Researcher: The target is an HTH arsR-type domain-containing protein from Nocardiaceae.

Target sequence: MTTATERIGRAITAGGPDVTGKSPLAYSGGVSEGTDPGEVFRALADPTRRVILDELAERDGQTLFELCGRLTMRHQLSSTRQAISQHLDVLSGAGLVRTSREGRYKFHYLNREPLRNLTDRWLKE

Starting minibinder: QNRERKREAYEYAESAARRTPDTAESRRKKRDVRRLMRDFLEDEEAEDSDADSARRFTREVFQ

Structure prediction before any mutation:
């Protein structure tokens, strides 16, 4: 449960369920736990954002250039780099994408927790 | 400094494209890579990590 007050941020835990965040999102695991379902639905409504999530689900931990490249070549998206960056901002605001900086690299990761929370409302396992 | 790294990534991509024989498939790859590099070069806020990623991506595409 320890917030990593330490330099060890290499393995960002994807969502310690008990973590109470008082630091940037990268450490504390989802203070936006007040998961706003409307925000998640809004983020998912755009087809380009769904394809971005598909790509991250297939290959997690990508930089903006890598995402743009793979979206162009594997998904035939013609969106500009700026458009993809703005989509990533929306996805991050909804908690669906997290970023981690490793050295000079900024990697984007899929965060599945808001989706799990959403489906749990209707899928009582 | 950032501009220099972006240019080096661009030159790497052009060199890789020139070394790749033209086929219908490789022509599409070259076109796509060139468009990606143009967008990248025009982004004044591009981060250093993107230049390294561009080189790595180019290597993967033309492998």
């Amino acid at each position: 449960m320890t917030t990593a007050t330490e330099r060890i941020g290499r393995a960002i835990t994807a969502g310690g369920p008990d973590v109470t965040g008082k630091s940037p999102l990268a450490y504390s695991g989802g203070v936006s736990e007040g998961t706003d379902p409307g925000e998640v639905f809004r983020a998912l409504a755009d087809p380009t954002r769904r394809v971005i999530l598909d790509e991250l689900a297939e290959r997690d931990g990508q930089t903006l250039f890598e995402l743009c490249g793979r979206l162009t070549m594997r998904h035939q998206l013609s969106s500009t780099r700026q458009a993809i960056s703005q989509h990533l901002d929306v996805l991050s605001g909804a908690g669906l994408v997290r970023t981690s900086r490793e050295g000079r690299y900024k990697f984007h990761y899929l965060n599945r927790e808001p989706l799990r929370n959403l489906t749990d409302r209707w899928l009582k396992e | 400094q950032n501009r220099e790294r972006k240019r080096e990534a661009y030159e790497y991509a052009e060199s890789a494209a020139r070394r790749t024989p033209d086929t219908a498939e490789s022509r599409r790859k070259k076109r796509d890579v060139r468009r990606l590099m143009r967008d990248f070069l025009e982004d004044e806020e591009a981060e250093d990590s993107d230049a390294d990623s561009a080189r790595r991506f180019t290597r993967e595409v033309f492998q």

Modeller: All structures and effects on binding here are computed estimates, untested by experiment.

Researcher: Does the binder swap Glu47Arg improve the fit to the target?

Modeller: No, predicted binding worsens. Glu47, in a binder loop, forms a salt bridge with target Arg101, whereas Arg47 finds no stable partner, probably because like charges repel. Binder Ser49 gains contact with target Arg104, but binder Asp50 loses its hydrogen bond to the backbone of target Phe65. The starting design remains the incumbent.

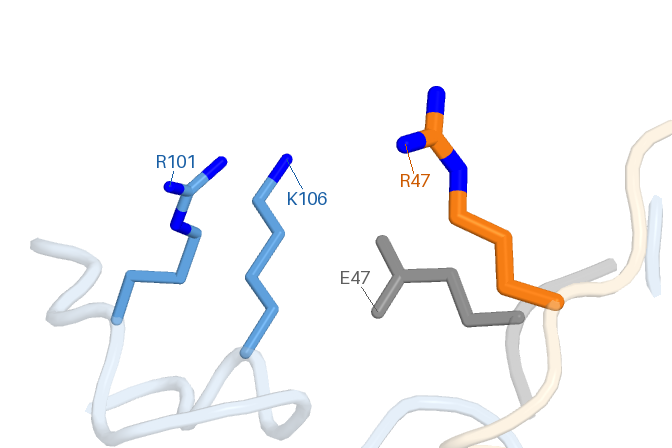
Glu47Arg near target Arg101 and Lys106, with the old side chain gray, the new one orange and target residues blue. Only one of the repeated predictions is pictured each time, with dashes for its possible hydrogen bonds; some don't hold up in repeat predictions, and the text doesn't count them.

Researcher: Is binding diminished with Ser49Glu?

Modeller: No, it is predicted to be about the same. In the binder's third helix, serine and glutamate both rest against target Tyr105. The added charge finds no salt bridge, and Ser49 stays.

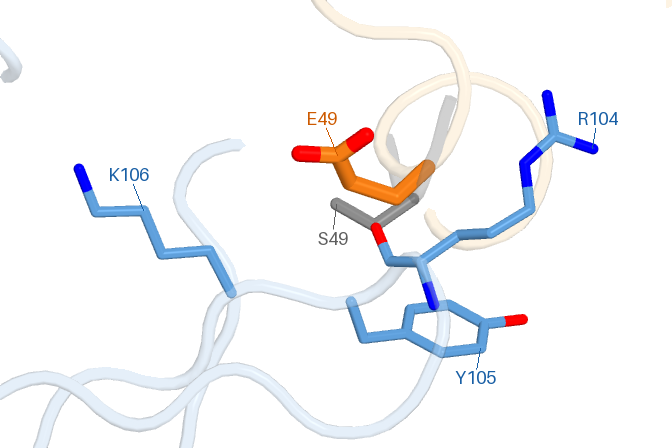
Ser49Glu beside target Arg104, Tyr105 and Lys106.

Researcher: Does Ala54Val retain, exceed or fall short of the incumbent's binding?

Modeller: It falls far short in the prediction. Both side chains meet target Phe65 from the third helix, but binder Asp50 loses its hydrogen bond to that residue's backbone, despite a new salt bridge between binder Glu60 and target Arg59. I infer that branched valine crowds a tight spot.

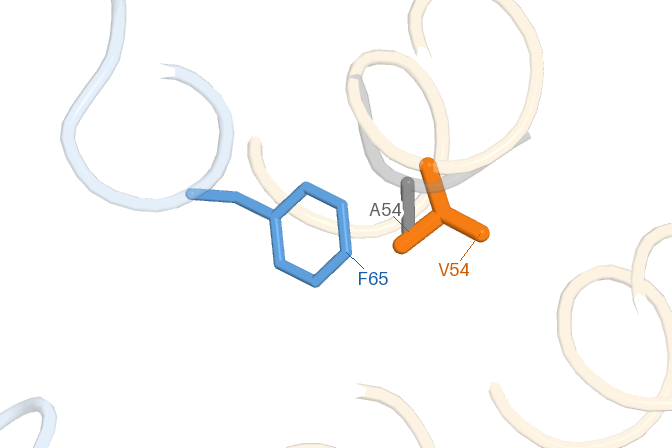
Ala54Val against target Phe65.

Researcher: Do Phe40Tyr, Glu47Lys, Asp50Glu and Asp52Ser together improve the interface?

Modeller: No, predicted binding is far worse, with no reliable placement of the binder. In the incumbent, Phe40 of the second helix lies against target Phe65, while the three acids pair with target Arg101, Arg81 and Arg104, respectively. Removing two of those negative charges could hurt, but the swaps' effects cannot be separated.

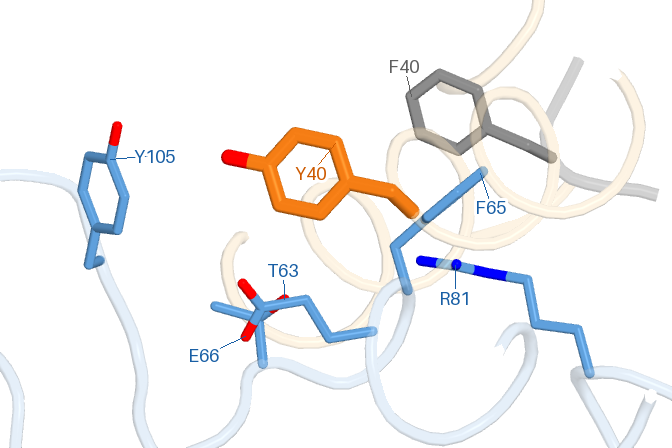
Phe40Tyr, with the variant laid onto the incumbent's pose, near target Thr63, Phe65, Glu66, Arg81 and Tyr105.

Researcher: Does Leu36Ile weaken binding?

Modeller: Yes, the expected loss is large. Leu36, in the binder's second helix, sits against target Cys68 and Gly69. Isoleucine keeps Gly69 but trades Cys68 for target Phe65, Thr72 and Met73. Although some contacts appear elsewhere, hydrogen bonds vanish from binder Arg35 to target Thr72 and from binder Asp50 to the backbone of target Phe65. Branching nearer the backbone may shift how the helix sits.

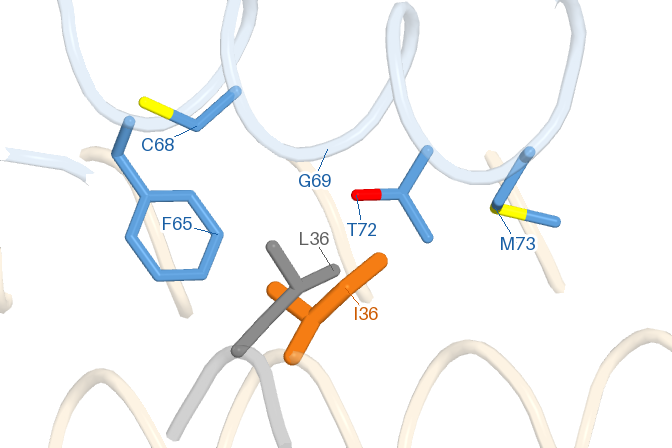
Leu36Ile among target Phe65, Cys68, Gly69, Thr72 and Met73.

Researcher: How does Arg5Asn with Ser49Trp, Asp50Leu and Asp52Leu compare with the incumbent?

Modeller: It is predicted to fall far short, and its position on the target is uncertain. Replacing Arg5 in the first helix removes a like charge near target Arg104. However, leucines cannot reproduce the salt bridges to target Arg81 and Arg104, and tryptophan adds bulk by target Tyr105. This charged patch may suit hydrophobic replacements poorly, though no single swap can be blamed.

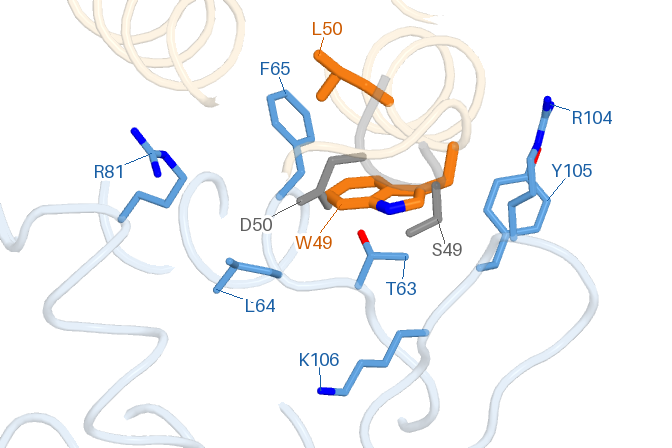
Ser49Trp and Asp50Leu near target Thr63, Leu64, Phe65, Arg81, Arg104, Tyr105 and Lys106.

Researcher: Is the fit better with Phe40Trp, Glu47Ala, Asp50Gln and Arg56His?

Modeller: No, modelled binding worsens greatly, and no convincing complex emerges. The variant enlarges a ring beside target Phe65 and alters the binder's salt-bridge partners for target Arg101, Arg81 and Glu66. Crowding, lost charge pairing or both could be responsible.

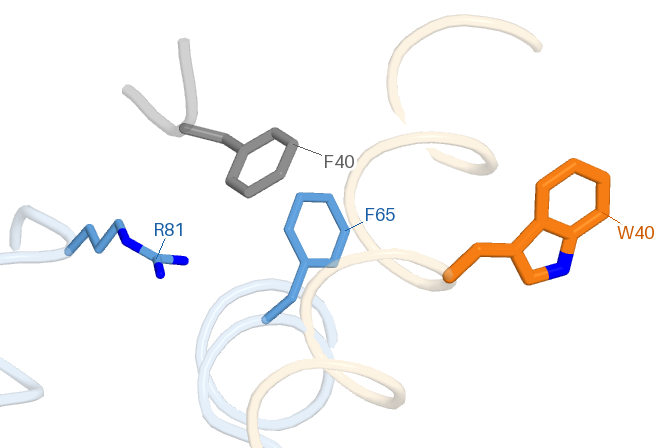
Phe40Trp, with the variant overlaid on the incumbent's pose, beside target Phe65 and Arg81.

Researcher: Is binding diminished by Asp50Glu alone?

Modeller: No, it is enhanced in the prediction. Like aspartate, this third-helix glutamate touches target Phe65, hydrogen-bonds to its backbone and pairs with target Arg81. Binder Ser49 gains contact with target Arg104, while binder Asp52 stops packing against target Tyr105. The contacts don't explain the gain, though a longer acid may reach the same partners more comfortably. This becomes the incumbent, so the swap's earlier appearance in a group was a poor guide to its own effect.

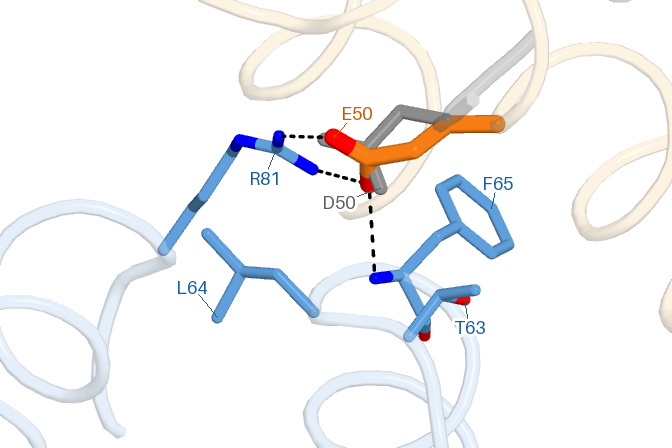
Asp50Glu beside target Thr63, Leu64, Phe65 and Arg81.

Researcher: Where do Arg35Pro, Phe40Leu, Glu47Pro and Phe57Tyr leave binding relative to that incumbent?

Modeller: Far below it, by prediction, with no dependable pose. Binder Arg35 hydrogen-bonds to target Thr72 and the backbone of target Ser79; proline cannot do that and may distort the second helix. The acid facing target Arg101 also goes, and two side chains against target Phe65 change, so the cause is unresolved.

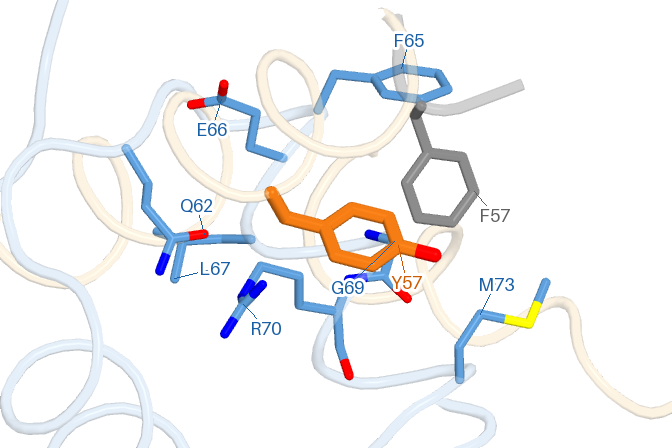
Phe57Tyr, with the variant superimposed on the incumbent's pose, near target Gln62, Phe65, Glu66, Leu67, Gly69, Arg70 and Met73.

Researcher: Does Phe57Tyr by itself improve complementarity?

Modeller: No, computed binding is much worse. Either ring reaches from the third helix to target Phe65, Gly69 and Met73, and tyrosine even adds a hydrogen bond to the Gly69 backbone. The contacts don't account for the loss. Burying a hydroxyl on this largely nonpolar surface may cost more than the bond returns.

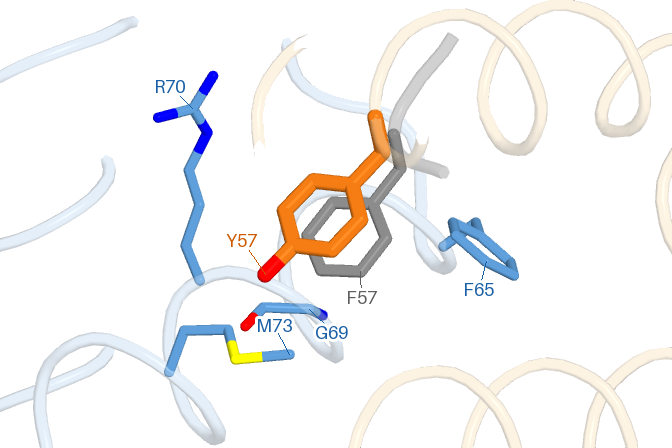
Phe57Tyr against target Phe65, Gly69, Arg70 and Met73.

Researcher: Is binding reduced by Asp32Leu, Glu47Asp, Ala54Leu and Val61Gln?

Modeller: Yes, the predicted drop is large. In the second helix, Leu32 keeps contact with target Thr72 and Met73 and adds Gly69. But the shorter Asp47 only grazes target Arg101, and polar Gln61 loses valine's contact with target Met73. Binder Leu54 still meets target Phe65, while binder Met37 no longer does. A few contacts form elsewhere, but I suspect the hydrophobic packing is disturbed, without knowing which swap matters most.

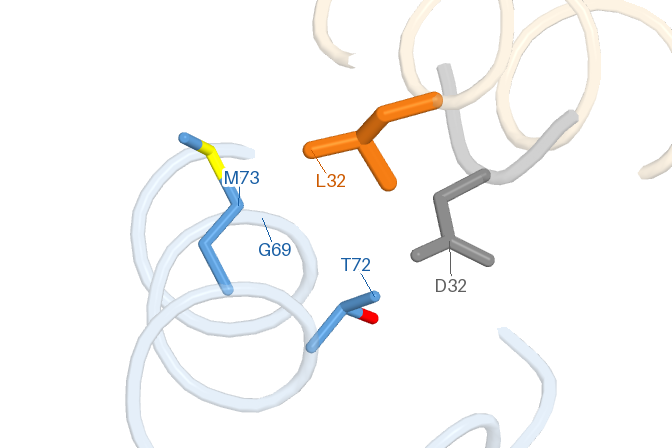
Asp32Leu beside target Gly69, Thr72 and Met73.

Researcher: Does the variant with Glu47Lys, Ser49Arg, Ala54Gly and Phe57Tyr match, exceed or trail the incumbent?

Modeller: It is expected to trail far behind, and cannot be placed with confidence. It puts positive charges near target Arg101 and Arg104 and removes the methyl group touching target Phe65. Phe57Tyr is already costly alone, so this says little about the other swaps.

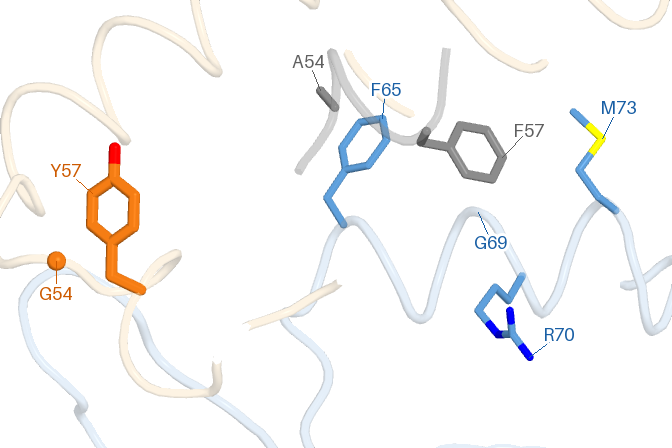
Phe57Tyr and Ala54Gly, with the variant laid onto the incumbent's pose, near target Phe65, Gly69, Arg70 and Met73.

Researcher: Does Ala54Lys give a better fit?

Modeller: No, predicted binding is far worse, with no well-defined pose. A long, charged side chain replaces the methyl against target Phe65. Together with the valine result, this suggests little room beyond alanine.

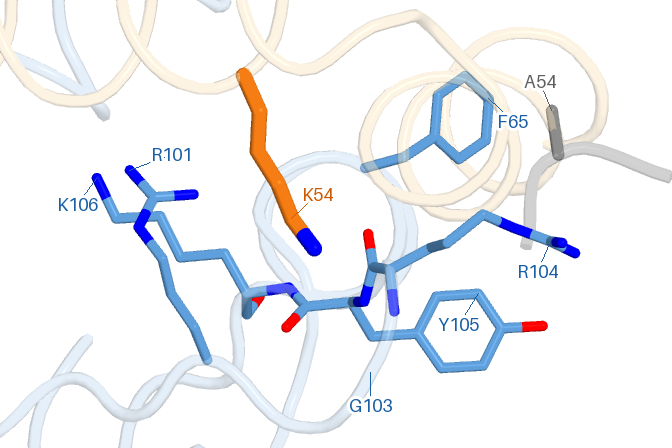
Ala54Lys, with the variant overlaid on the incumbent's pose, shown with target Phe65, Arg101, Gly103, Arg104, Tyr105 and Lys106.

Researcher: Is binding diminished with Phe57Asn?

Modeller: Yes, greatly in the model, and the binder's placement becomes unreliable. A small polar amide probably cannot replace the ring covering target Phe65, Gly69 and Met73. As with tyrosine, the result points to a preference for a nonpolar ring here.

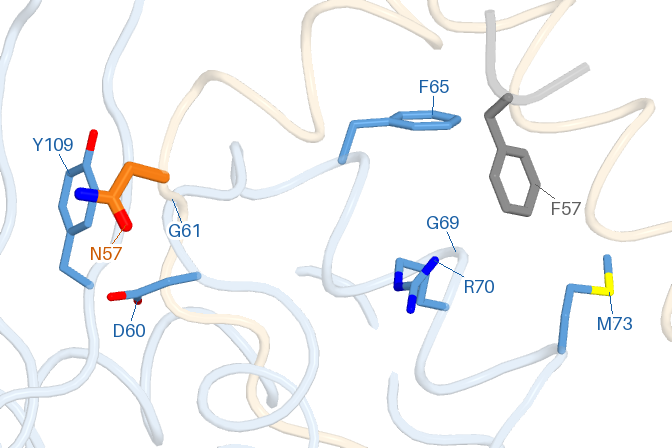
Phe57Asn, with the variant superimposed on the incumbent's pose, shown with target Asp60, Gly61, Phe65, Gly69, Arg70, Met73 and Tyr109.

Researcher: How do Met37Tyr, Phe40Leu, Ser49Gly and Asp52Glu together measure up to the incumbent?

Modeller: They exceed its predicted binding. Tyr37 and Leu40 both keep contact with target Phe65 from the second helix. Gly49 gives up serine's packing against target Arg104 and Tyr105 but hydrogen-bonds to Arg104, backbone to backbone. Glu52 rests against target Tyr105, to which Asp52 made a hydrogen bond.

Nearby, binder Glu47 and Asp48 gain contact with target Lys106 and Arg104, respectively. Binder Glu50 stops packing on target Phe65 but adds a hydrogen bond to the backbone of target Leu64. Glycine may let the binder's loop settle closer, though no swap can be credited alone. All four join Glu50 in the new incumbent.

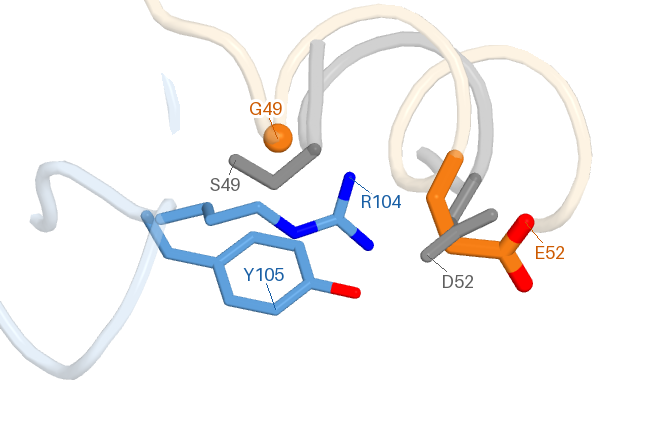
Ser49Gly and Asp52Glu beside target Arg104 and Tyr105.

Researcher: Does Leu36Tyr improve the interface?

Modeller: No, modelled binding worsens sharply. Leucine touches target Phe65, Cys68 and Gly69. Tyrosine leaves Gly69, reaches target Arg81 and hydrogen-bonds to the backbone of target Ser79. Meanwhile, binder Glu50 loses its bond to target Leu64, and binder Glu52 and Arg56 lose their contacts with target Tyr105. As with isoleucine, a different shape here seems to unsettle contacts elsewhere.

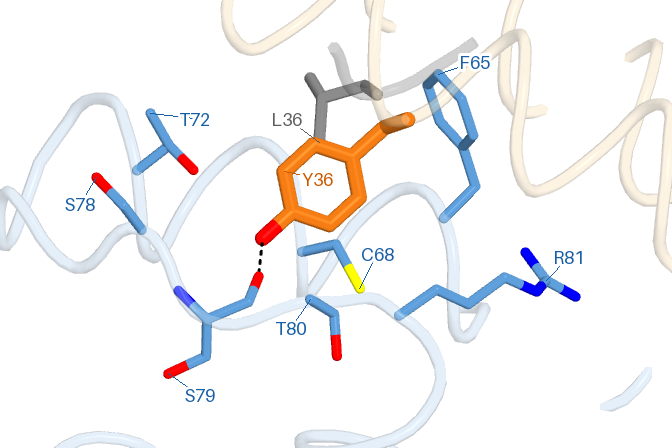
Leu36Tyr among target Phe65, Cys68, Thr72, Ser78, Ser79, Thr80 and Arg81.

Researcher: Is binding diminished with Arg5Ala, Asp39Gln, Glu52Arg and Ala54Arg?

Modeller: Yes, the prediction is far worse and yields no trustworthy pose. A like charge near target Arg104 goes, but so does Asp39 of the second helix, which touches target Arg81 and hydrogen-bonds to its backbone. Arginines replace the binder residues against target Tyr105 and Phe65. Ala54Arg is a plausible culprit given the lysine result, but is not isolated.

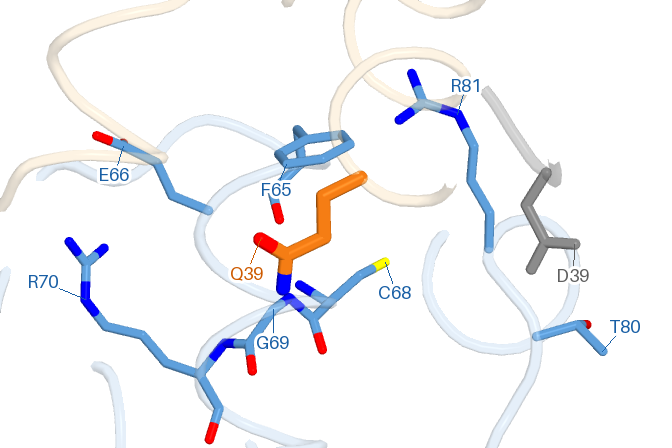
Asp39Gln, with the variant laid onto the incumbent's pose, near target Phe65, Glu66, Cys68, Gly69, Arg70, Thr80 and Arg81.

Researcher: Which design is best overall?

Modeller: The incumbent carrying Met37Tyr, Phe40Leu, Ser49Gly, Asp50Glu and Asp52Glu. It is predicted to bind far better than the starting design, with a confidently modelled interface.

Final sequence: QNRERKREAYEYAESAARRTPDTAESRRKKRDVRRLYRDLLEDEEAEDGEAESARRFTREVFQ

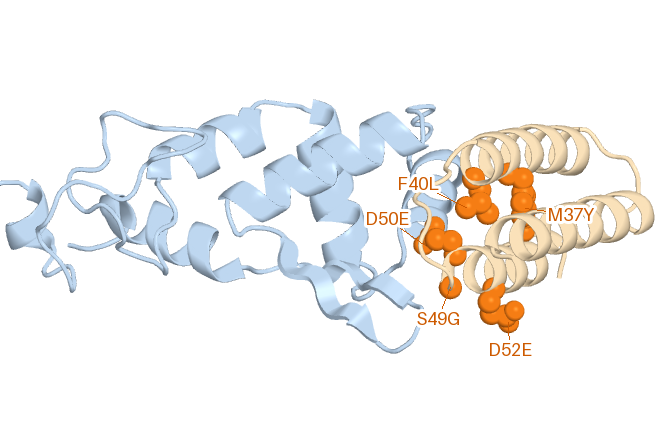
The final complex, with the target pale blue, the binder pale orange and side chains that differ from the start as orange spheres.

Researcher: What does this target want from a binder?

Modeller: The predictions favor closely fitted hydrophobic packing over target Phe65, Cys68, Gly69 and Met73. On the binder, that means leucine at 36, a small alanine at 54 and phenylalanine at 57. Binder Tyr37, Leu40 and Val61 complete the patch, though their individual importance is untested.

Around it, they favor acids facing the target's arginines: binder Glu47 for target Arg101, and binder Glu50, in preference to aspartate, for target Arg81. Binder Asp43 and Glu60 also pair with target Arg81 and Arg70, respectively, and binder Arg35 hydrogen-bonds to target Thr72 and Ser79. Binder Gly49 and Glu52 suit target Arg104 and Tyr105, at least within their group of swaps.

They argue against a positive charge at binder position 47, extra bulk at 54, polar groups at 57 and reshaping the side chain at 36. Even a new hydrogen bond can accompany much weaker predicted binding when it comes with a change to these closely packed residues.